# Fitting an antibody to an aromatic patch on an Mrr-like domain

A tyrosine stood out in this site, its ring one of several on a mostly helical surface and within reach of both antibody chains. It belonged to the target, a bacterial restriction system protein Mrr-like N-terminal domain-containing protein.

The target sequence, possibly a single domain: MNRNDLPNILYDTLDQLGGKADIVSVCKYIWEHYQTQLEHSENLFYTWQYDIRWAATELRKLGKMESAKVSSRGIWKINNRS

The starting antibody Fv: VH: EVQLVQSGAEVKKPGASVKVSCKASGYTDNYYPIHWVRQAPGQGLEWIGYIFPLISVSTYRRKFQGRVTMTADTSTSTVYMELSSLRSEDTAVYYCARFDRTTKSLGYWGQGTLVTVSS VL: DVQVTQSPSSLSASVGDRVTITCRSSQSLLYSNGKNYLSWYLHKPGKAPQLLIYEASNRASGVPDRFSGSGSGTDFTLTISSLQPEDFATYYCQQLKSPPLTFGQGTKVEIK

Folding the sequences together gives this model.
Amino acid sequence: MNRNDLPNILYDTLDQLGGKADIVSVCKYIWEHYQTQLEHSENLFYTWQYDIRWAATELRKLGKMESAKVSSRGIWKINNRS
Amino acid sequence: EVQLVQSGAEVKKPGASVKVSCKASGYTDNYYPIHWVRQAPGQGLEWIGYIFPLISVSTYRRKFQGRVTMTADTSTSTVYMELSSLRSEDTAVYYCARFDRTTKSLGYWGQGTLVTVSS
Amino acid sequence: DVQVTQSPSSLSASVGDRVTITCRSSQSLLYSNGKNYLSWYLHKPGKAPQLLIYEASNRASGVPDRFSGSGSGTDFTLTISSLQPEDFATYYCQQLKSPPLTFGQGTKVEIK
């Protein structure tokens, strides 16, 4: 798993969690479903919880997530499903 | 700057448990794992395990599996390590240490907590 | 598990001596990004361990330039070019490739 896989993983995670979730729930879901991949991902194993915030920024640039200004504090939400 | 402050020294009898705390201050980032490392008298550094504080998930070295539990309280920026069924060979200085993103190593260390297990 | 073995286990040296400590890993610590996940620490009694070298060859902030690290893959070296009084300590390598994040057995550097 590479850092650049995280935006898609984040989007899929939020989708599986009902389209929105708090950051802790997102990180728990990712650990539960991707732990083995993370453990074999070199430096990303140590940094992924920080890097998932970068992934959120990338999804916002692509219009796939709500801006931090619109969402409730500590809540990540994907934009309308197509 | 990250500072790790540990709880004070403990004296325990064999068969008891000990719980050591490690409080982070100056920087409250919970995204990186906190590791526990010990040194018994006359011995080298021994890695025990880590906890990811944000989600409270841990991995332990196999020899400690079943005797060690790591927990986190993110509201106080504190992690804990509890070691049960203490033996005399568990006498050691216990350190917490945090991963440093820049060095990709254990760059921040607590001051150490001496745990003495004596009959 | 990845194991690391240090040598020597101890040595005696005088101020000004060149000191070399080796660390051998049971598996390559070289990653796809070209970095080696091997660190060196200094440890004195009553003090916390101090990071000296990260990624095999980079000095941590505030570490004097008499400390250098080298090597790649499975064989690594810590060198102290001119030993100072404050350098009498025990030195550890650590692999950070995969859990368990094992330390070498340590090398005690003692005053002659």
């Amino acid at each position: 798993m590479n850092r650049n896989d995280l935006p898609n993983i984040l989007y899929d995670t939020l989708d599986q969690l009902g389209g929105k979730a708090d950051i802790v729930s997102v990180c728990k879901y990712i650990w539960e479903h991707y732990q083995t991949q993370l453990e074999h991902s070199e430096n990303l194993f140590y940094t992924w919880q920080y890097d998932i915030r970068w992934a959120a920024t990338e999804l916002r640039k692509l219009g796939k997530m709500e801006s931090a200004k619109v969402s409730s504090r500590g809540i990540w939400k994907i934009n309308n499903r197509s | 700057e990250v500072q790790l402050v540990q709880s004070g020294a403990e004296v325990k009898k064999p068969g008891a448990s000990v719980k050591v705390s490690c409080k982070a201050s100056g920087y409250t980032d919970n995204y990186y794992p906190i590791h526990w490392v010990r040194q018994a008298p006359g011995q080298g550094l021994e890695w025990i395990g880590y906890i990811f504080p944000l989600i409270s998930v841990s991995t332990y070295r196999r020899k400690f599996q079943g005797r060690v539990t790591m927990t986190a309280d993110t509201s106080t920026s504190t992690v804990y390590m509890e070691l049960s069924s203490l033996r005399s060979e568990d006498t050691a200085v216990y350190y917490c240490a945090r991963f440093d993103r820049t060095t990709k190593s254990l760059g921040y260390w607590g001051q150490g907590t001496l745990v003495t297990v004596s009959s | 598990d990845v194991q690391v073995t240090q040598s020597p286990s101890s040595l005696s040296a005088s101020v000004g001596d060149r000191v070399t400590i080796t660390c051998r890993s049971s598996q390559s610590l070289l990653y796809s990004n070209g970095k080696n996940y091997l660190s060196w620490y200094l440890h004195k009694p009553g003090k916390a361990p101090q990071l000296l070298i990260y990624e095999a060859s980079n000095r941590a902030s505030g570490v004097p330039d008499r400390f250098s690290g080298s090597g790649s893959g499975t064989d690594f070296t810590l060198t102290i070019s001119s030993l100072q009084p404050e350098d009498f300590a025990t030195y550890y390598c650590q692999q950070l490739k995969s859990p368990p994040l094992t330390f070498g057995q340590g090398t005690k550097v003692e005053i002659k």

All structures and binding effects here, however plausible, were computed and not measured. Numbering runs sequentially along each chain, without an antibody scheme. Each variant was made from the parent, the best design so far, and its mutation was carried forward only where stated.

## VH loops on the aromatic helix

Relative to the parent, phenylalanine in place of VH Tyr32 was predicted to bind better. Both rings lay against target Thr47 and Tyr50, suggesting that this CDR-H1 position had no use for a hydroxyl. Elsewhere, VH Leu54 reached target Cys27, while VL contacts with target Phe45 and Tyr46 were lost. This variant became the parent.

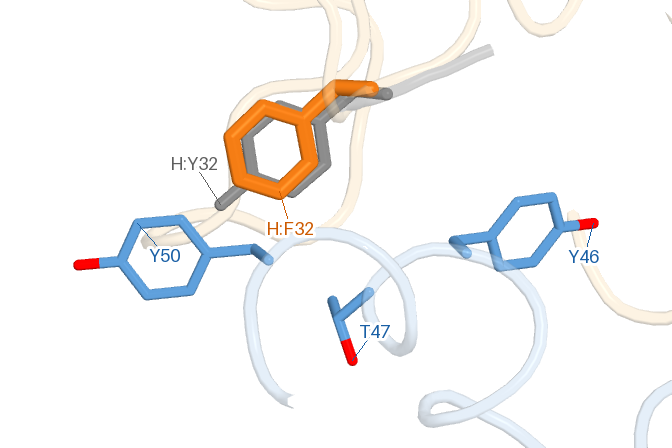
Phenylalanine (orange) in place of VH Tyr32 (gray), with target Tyr46, Thr47 and Tyr50 in blue. In every panel, a dashed line is a polar contact in that particular model; the text follows the consensus of the predictions, so the two can differ.

Tyrosine in place of VH Phe52 came out far looser than the parent in the prediction. The CDR-H2 phenylalanine had rested on target Phe45. Tyrosine hydrogen-bonded to that residue's backbone and met target Trp31 and Gln49, but VH Leu54 lost target Cys27 and Gln49. Making room for the hydroxyl may have cost more than its bond repaid.

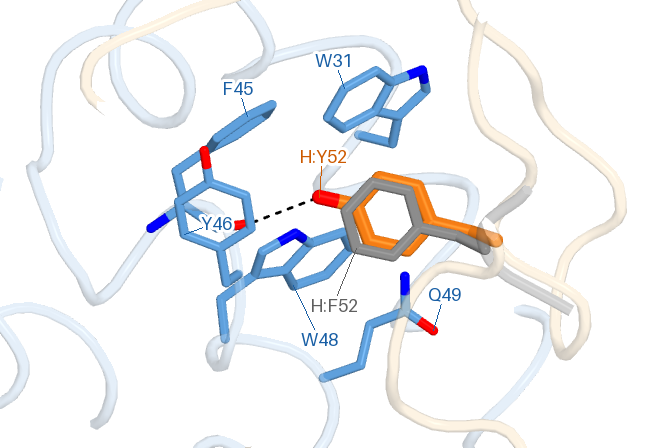
Tyrosine in place of VH Phe52, among target Trp31, Phe45, Trp48 and Gln49.

The computed effect of tyrosine in place of VH Phe99 was neutral. This CDR-H3 ring stayed against target Tyr46 and Thr47 and added a hydrogen bond to target Asn43. A hydroxyl gives up bonds to water on entering an interface, so the exchange may have been even.

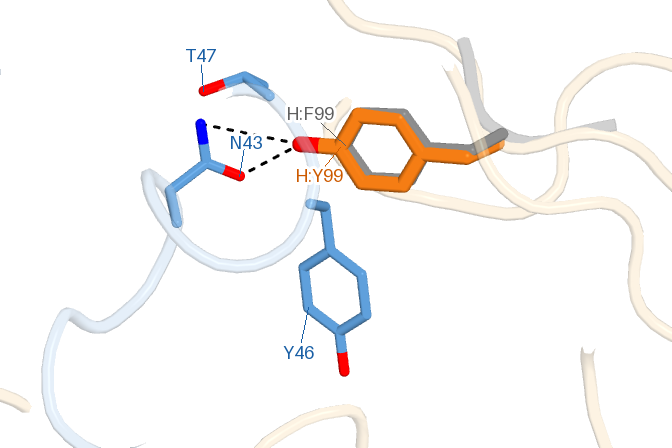
Tyrosine in place of VH Phe99, beside target Asn43, Tyr46 and Thr47.

Compared with the parent, tryptophan in place of VH Arg101 was expected to bind far worse. The CDR-H3 arginine had lain against target Tyr50, whereas tryptophan settled on target Thr47, and VH Phe32 lost its hold on that tyrosine too. Arginine's flat, charged tip pairs well with aromatic rings, and the rigid indole apparently could not substitute.

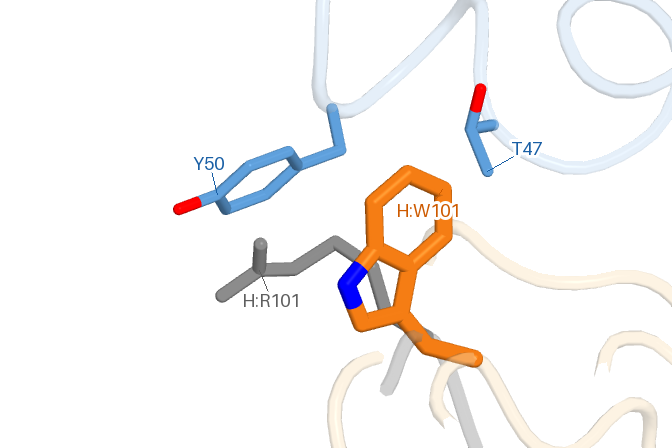
Tryptophan in place of VH Arg101, with target Thr47 and Tyr50.

Arginine in place of VH Tyr31 was modelled as much looser than the parent. The CDR-H1 tyrosine had covered target Gln49, Tyr50 and Arg53. Arginine kept the first two but brought its positive charge close to target Arg53, making repulsion a likely cause.

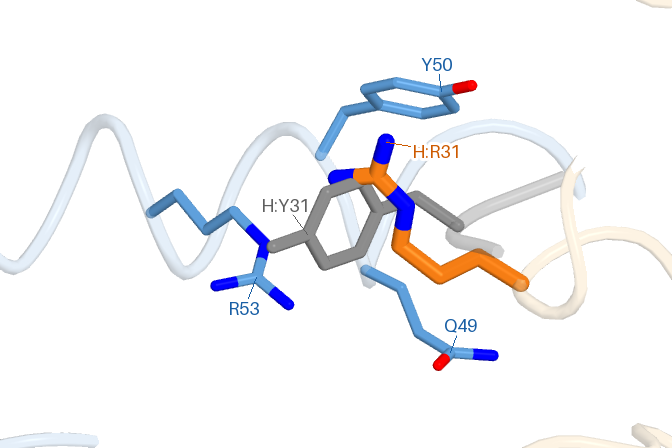
Arginine in place of VH Tyr31, near target Gln49, Tyr50 and Arg53.

## The tip of CDR-H2

The predicted effect of tyrosine in place of VH Leu54 was a reduction in binding. Leucine had touched target Val24, Cys27 and Gln49, of which tyrosine retained only Val24. Neighbouring VH Ile55 also lost target Lys28 and Trp31, as though the larger ring had unseated the loop tip.

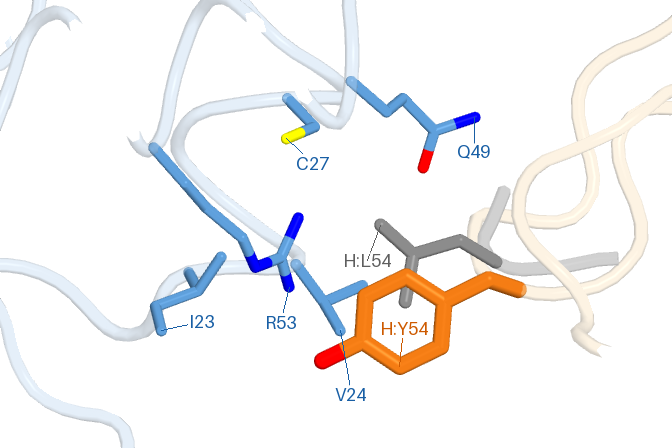
Tyrosine in place of VH Leu54, with target Val24, Cys27 and Gln49.

Relative to the parent, tryptophan in place of VH Ile55 was predicted to bind far worse. Isoleucine had nestled among target Cys27, Lys28, Trp31 and Trp48. The variant could not be placed reliably, so crowding is only an inference from that earlier fit.

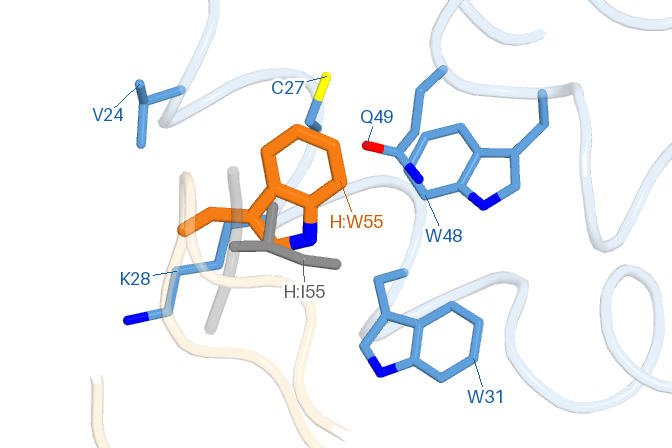
Tryptophan in place of VH Ile55, with target Cys27, Lys28, Trp31 and Trp48.

## The VL side

Tryptophan in place of VL Leu101 gave a much looser computed complex. The CDR-L3 leucine had only grazed target Tyr46, while tryptophan leaned on target Phe45. VH gained hydrogen bonds to target Gln35 and Glu39, but VH Leu54 and Ile55 lost packing, so the added bulk may have shifted the whole Fv.

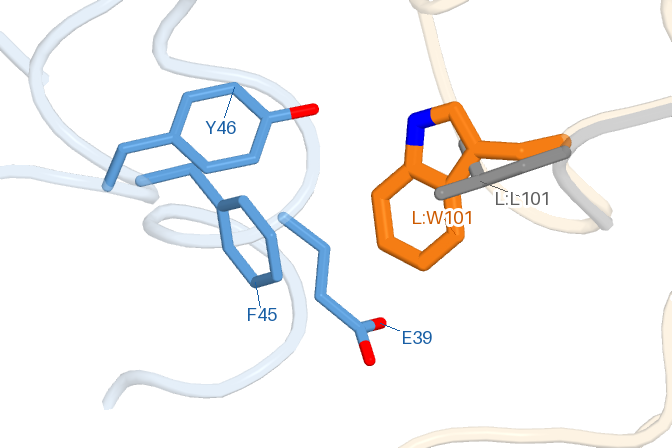
Tryptophan in place of VL Leu101, with the old binder overlaid on the new pose beside target Glu39, Phe45 and Tyr46.

The modelled effect of glutamine in place of VL Leu96 was neutral. Either side chain merely brushed target Tyr46 from CDR-L3, and no other contacts moved, which suggested little was at stake here.

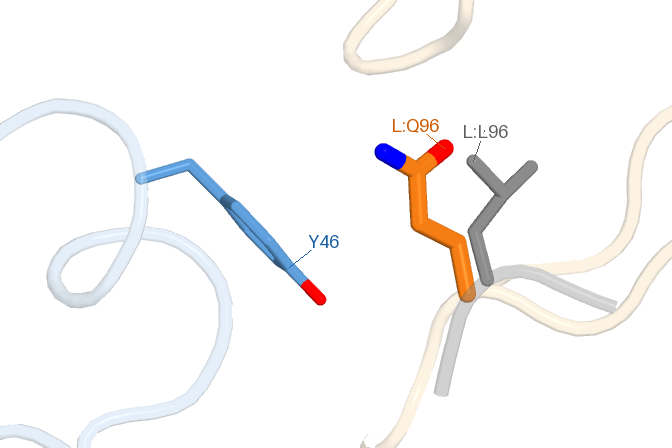
Glutamine in place of VL Leu96, next to target Tyr46.

Against the parent, methionine in place of VL Ser32 was expected to bind worse. The CDR-L1 serine had hydrogen-bonded to target Glu42 through both backbone and side chain, whereas methionine hardly reached it. A small hydroxyl donor probably suited that carboxylate better than a long nonpolar chain.

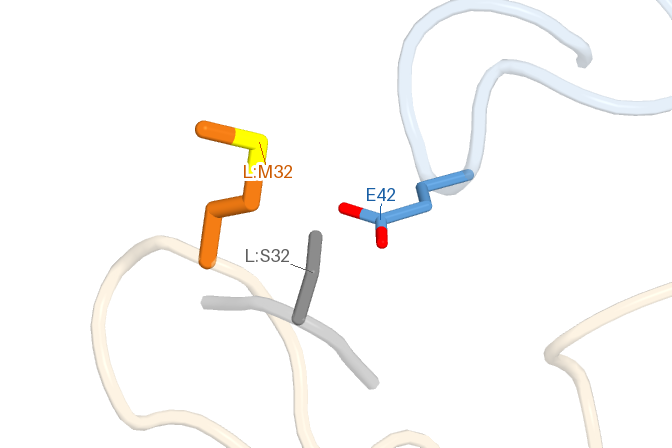
Methionine in place of VL Ser32, beside target Glu42.

## Rings in CDR-H2, CDR-H1 and CDR-L1

Leucine in place of VH Phe52 was computed to be looser than the parent. It exchanged the ring's contact with target Phe45 for one with target Trp31, and new hydrogen bonds elsewhere did not compensate. Being nonpolar seemed insufficient, perhaps because the short, branched chain could not span the space.

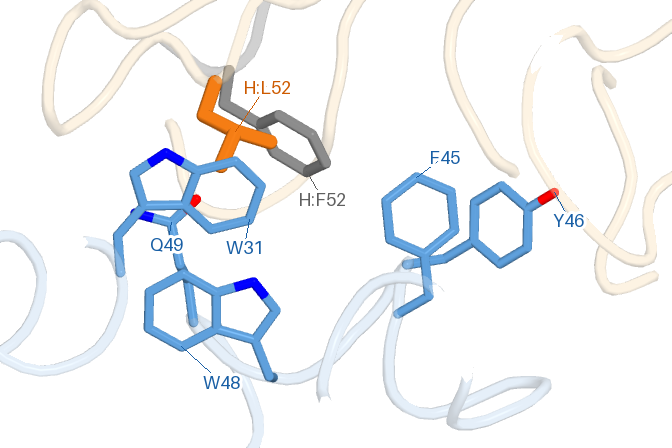
Leucine in place of VH Phe52, among target Trp31, Phe45, Trp48 and Gln49.

The predicted effect of phenylalanine in place of VH Tyr31 was neutral. The ring still covered target Gln49, Tyr50 and Arg53, and it also reached target Ile23. The hydroxyl therefore looked dispensable.

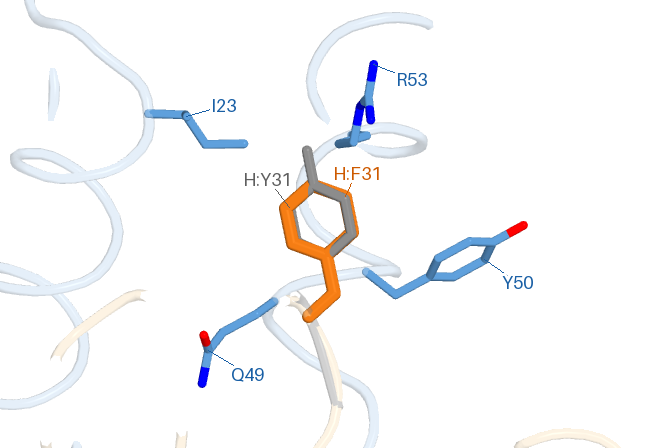
Phenylalanine in place of VH Tyr31, with target Ile23, Gln49, Tyr50 and Arg53.

Relative to the parent, glycine in place of VL Tyr31 was predicted to bind better. The tyrosine had pressed against target Glu42, which glycine scarcely touched. Across the interface, VH Tyr50 gained packing on target Trp31 and a hydrogen bond to target Glu39, and VH Phe52 reached target Trp48, although VH Leu54 lost target Cys27. Removing the CDR-L1 ring may have let VH settle more favorably. This variant became the parent, retaining VH Phe32.

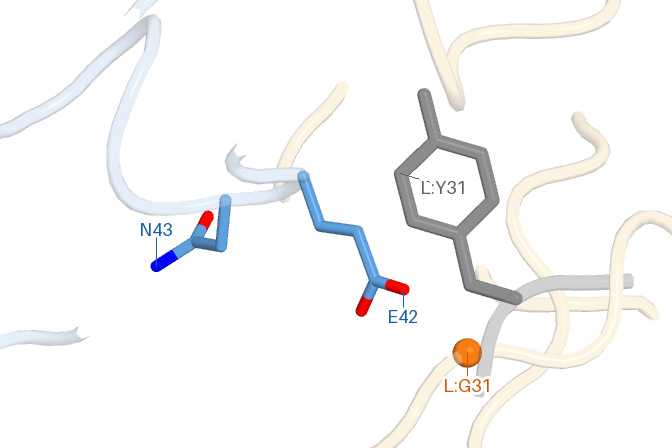
Glycine in place of VL Tyr31, near target Glu42 and Asn43.

## Across the VH face

Methionine in place of VH Phe52 was practically indistinguishable from the parent in the prediction. In this background, both residues contacted target Trp31, Phe45, Trp48 and Gln49. Methionine's flexible length may have supplied the reach that leucine lacked, though the two were tried in different parents.

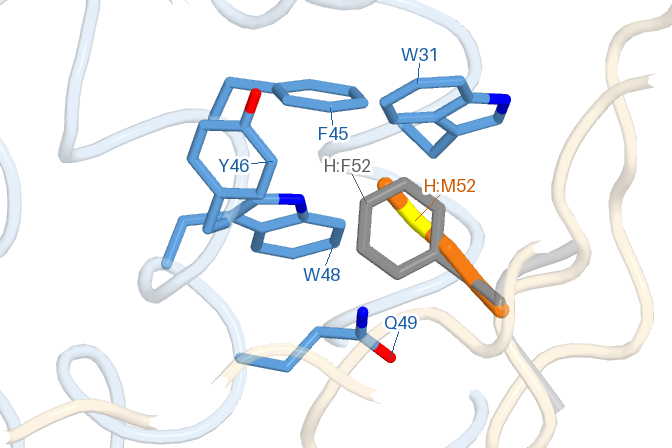
Methionine in place of VH Phe52, among target Trp31, Phe45, Trp48 and Gln49.

The computed effect of tyrosine in place of VH Phe99, judged against the newer parent, was again neutral. It kept target Tyr46 and Thr47 and made the same hydrogen bond to target Asn43, a reminder that an extra bond need not add predicted affinity.

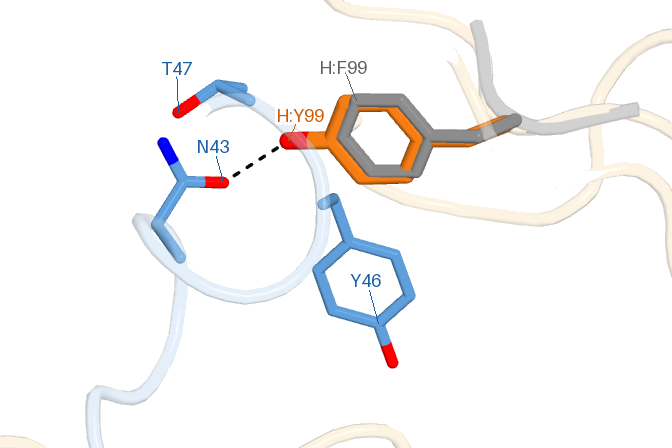
Tyrosine in place of VH Phe99, with target Asn43, Tyr46 and Thr47.

Compared with the parent, tyrosine in place of VH Thr59 was expected to bind about the same. Threonine's hydrogen bond to target Glu39 disappeared, and the ring found no lasting partner. VH Phe32 and Tyr50 lost contacts while VH Leu54 and Ile55 gained some, possibly balancing out.

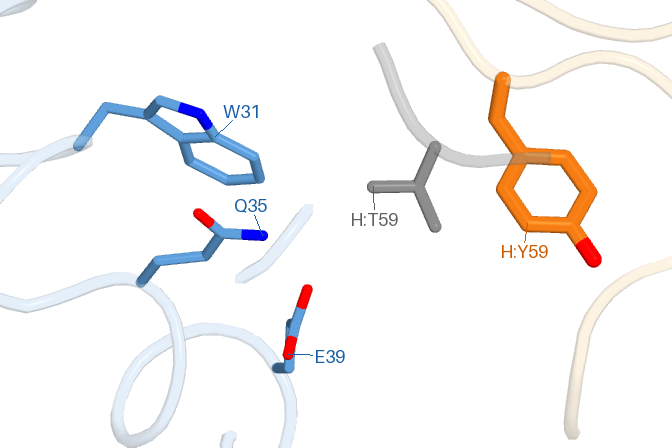
Tyrosine in place of VH Thr59, near target Trp31, Gln35 and Glu39.

Asparagine in place of VH Tyr31 was modelled as roughly level with the parent. Like tyrosine in this background, it lay against target Gln49 and Tyr50 and hydrogen-bonded to target Arg53, though it no longer packed against that arginine. A small, uncharged amide could apparently stand in for the ring.

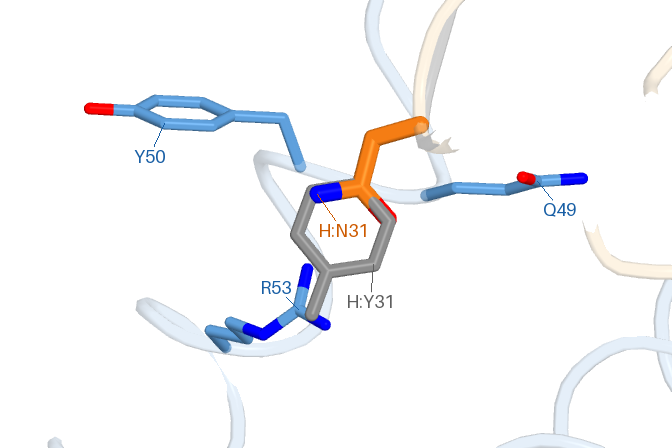
Asparagine in place of VH Tyr31, beside target Gln49, Tyr50 and Arg53.

The predicted effect of phenylalanine in place of VH His35 was an improvement. Histidine had only skimmed target Tyr46, whereas phenylalanine met both target Phe45 and Tyr46. VL Leu96 also closed on that tyrosine, while VH Thr59 lost its bond to target Glu39. A slightly larger, nonpolar ring probably matched this aromatic pair better, and the mutation was kept.

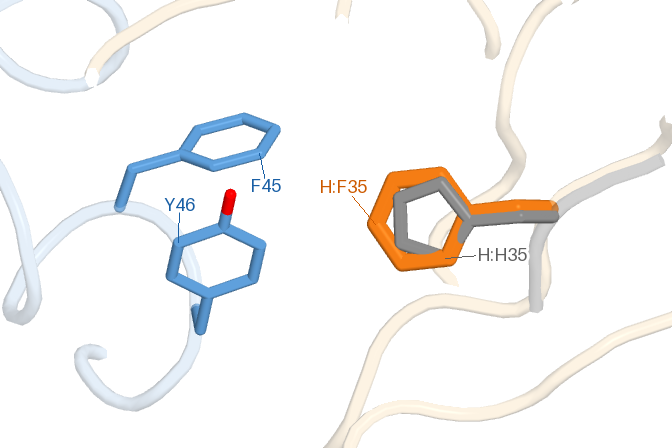
Phenylalanine in place of VH His35, with target Phe45 and Tyr46.

## The whole interface

The best design combined phenylalanine in place of VH Tyr32, glycine in place of VL Tyr31 and phenylalanine in place of VH His35. It was predicted to bind far better than the start, with a confidently modelled interface.

Its sequence: VH: EVQLVQSGAEVKKPGASVKVSCKASGYTDNYFPIFWVRQAPGQGLEWIGYIFPLISVSTYRRKFQGRVTMTADTSTSTVYMELSSLRSEDTAVYYCARFDRTTKSLGYWGQGTLVTVSS VL: DVQVTQSPSSLSASVGDRVTITCRSSQSLLGSNGKNYLSWYLHKPGKAPQLLIYEASNRASGVPDRFSGSGSGTDFTLTISSLQPEDFATYYCQQLKSPPLTFGQGTKVEIK

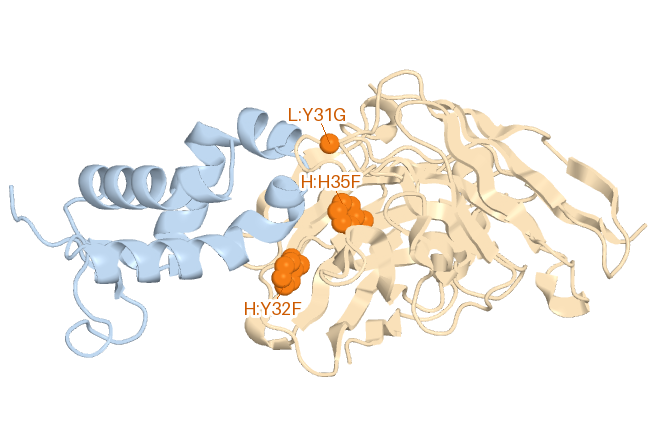
The final complex, with the target pale blue, the binder pale orange and side chains that differ from the start as orange spheres.

The predictions favored nonpolar rings against the target's aromatic helix: VH Phe35 on target Phe45 and Tyr46, and VH Phe32 on target Thr47 and Tyr50. VH position 99 accepted phenylalanine or tyrosine, while VH position 52 preferred phenylalanine or methionine to leucine or tyrosine. At the CDR-H2 tip, the compact aliphatic VH Leu54 and Ile55 fared better than large rings.

Around that core, the predictions favored VH Arg101 on target Tyr50, an uncharged VH residue 31 beside target Arg53, and VL Ser32 bonding to target Glu42 with glycine just before it. They argued against positive charge near target Arg53, tryptophan at VH 55, VH 101 or VL 101, and new hydrogen bonds bought at the expense of existing packing.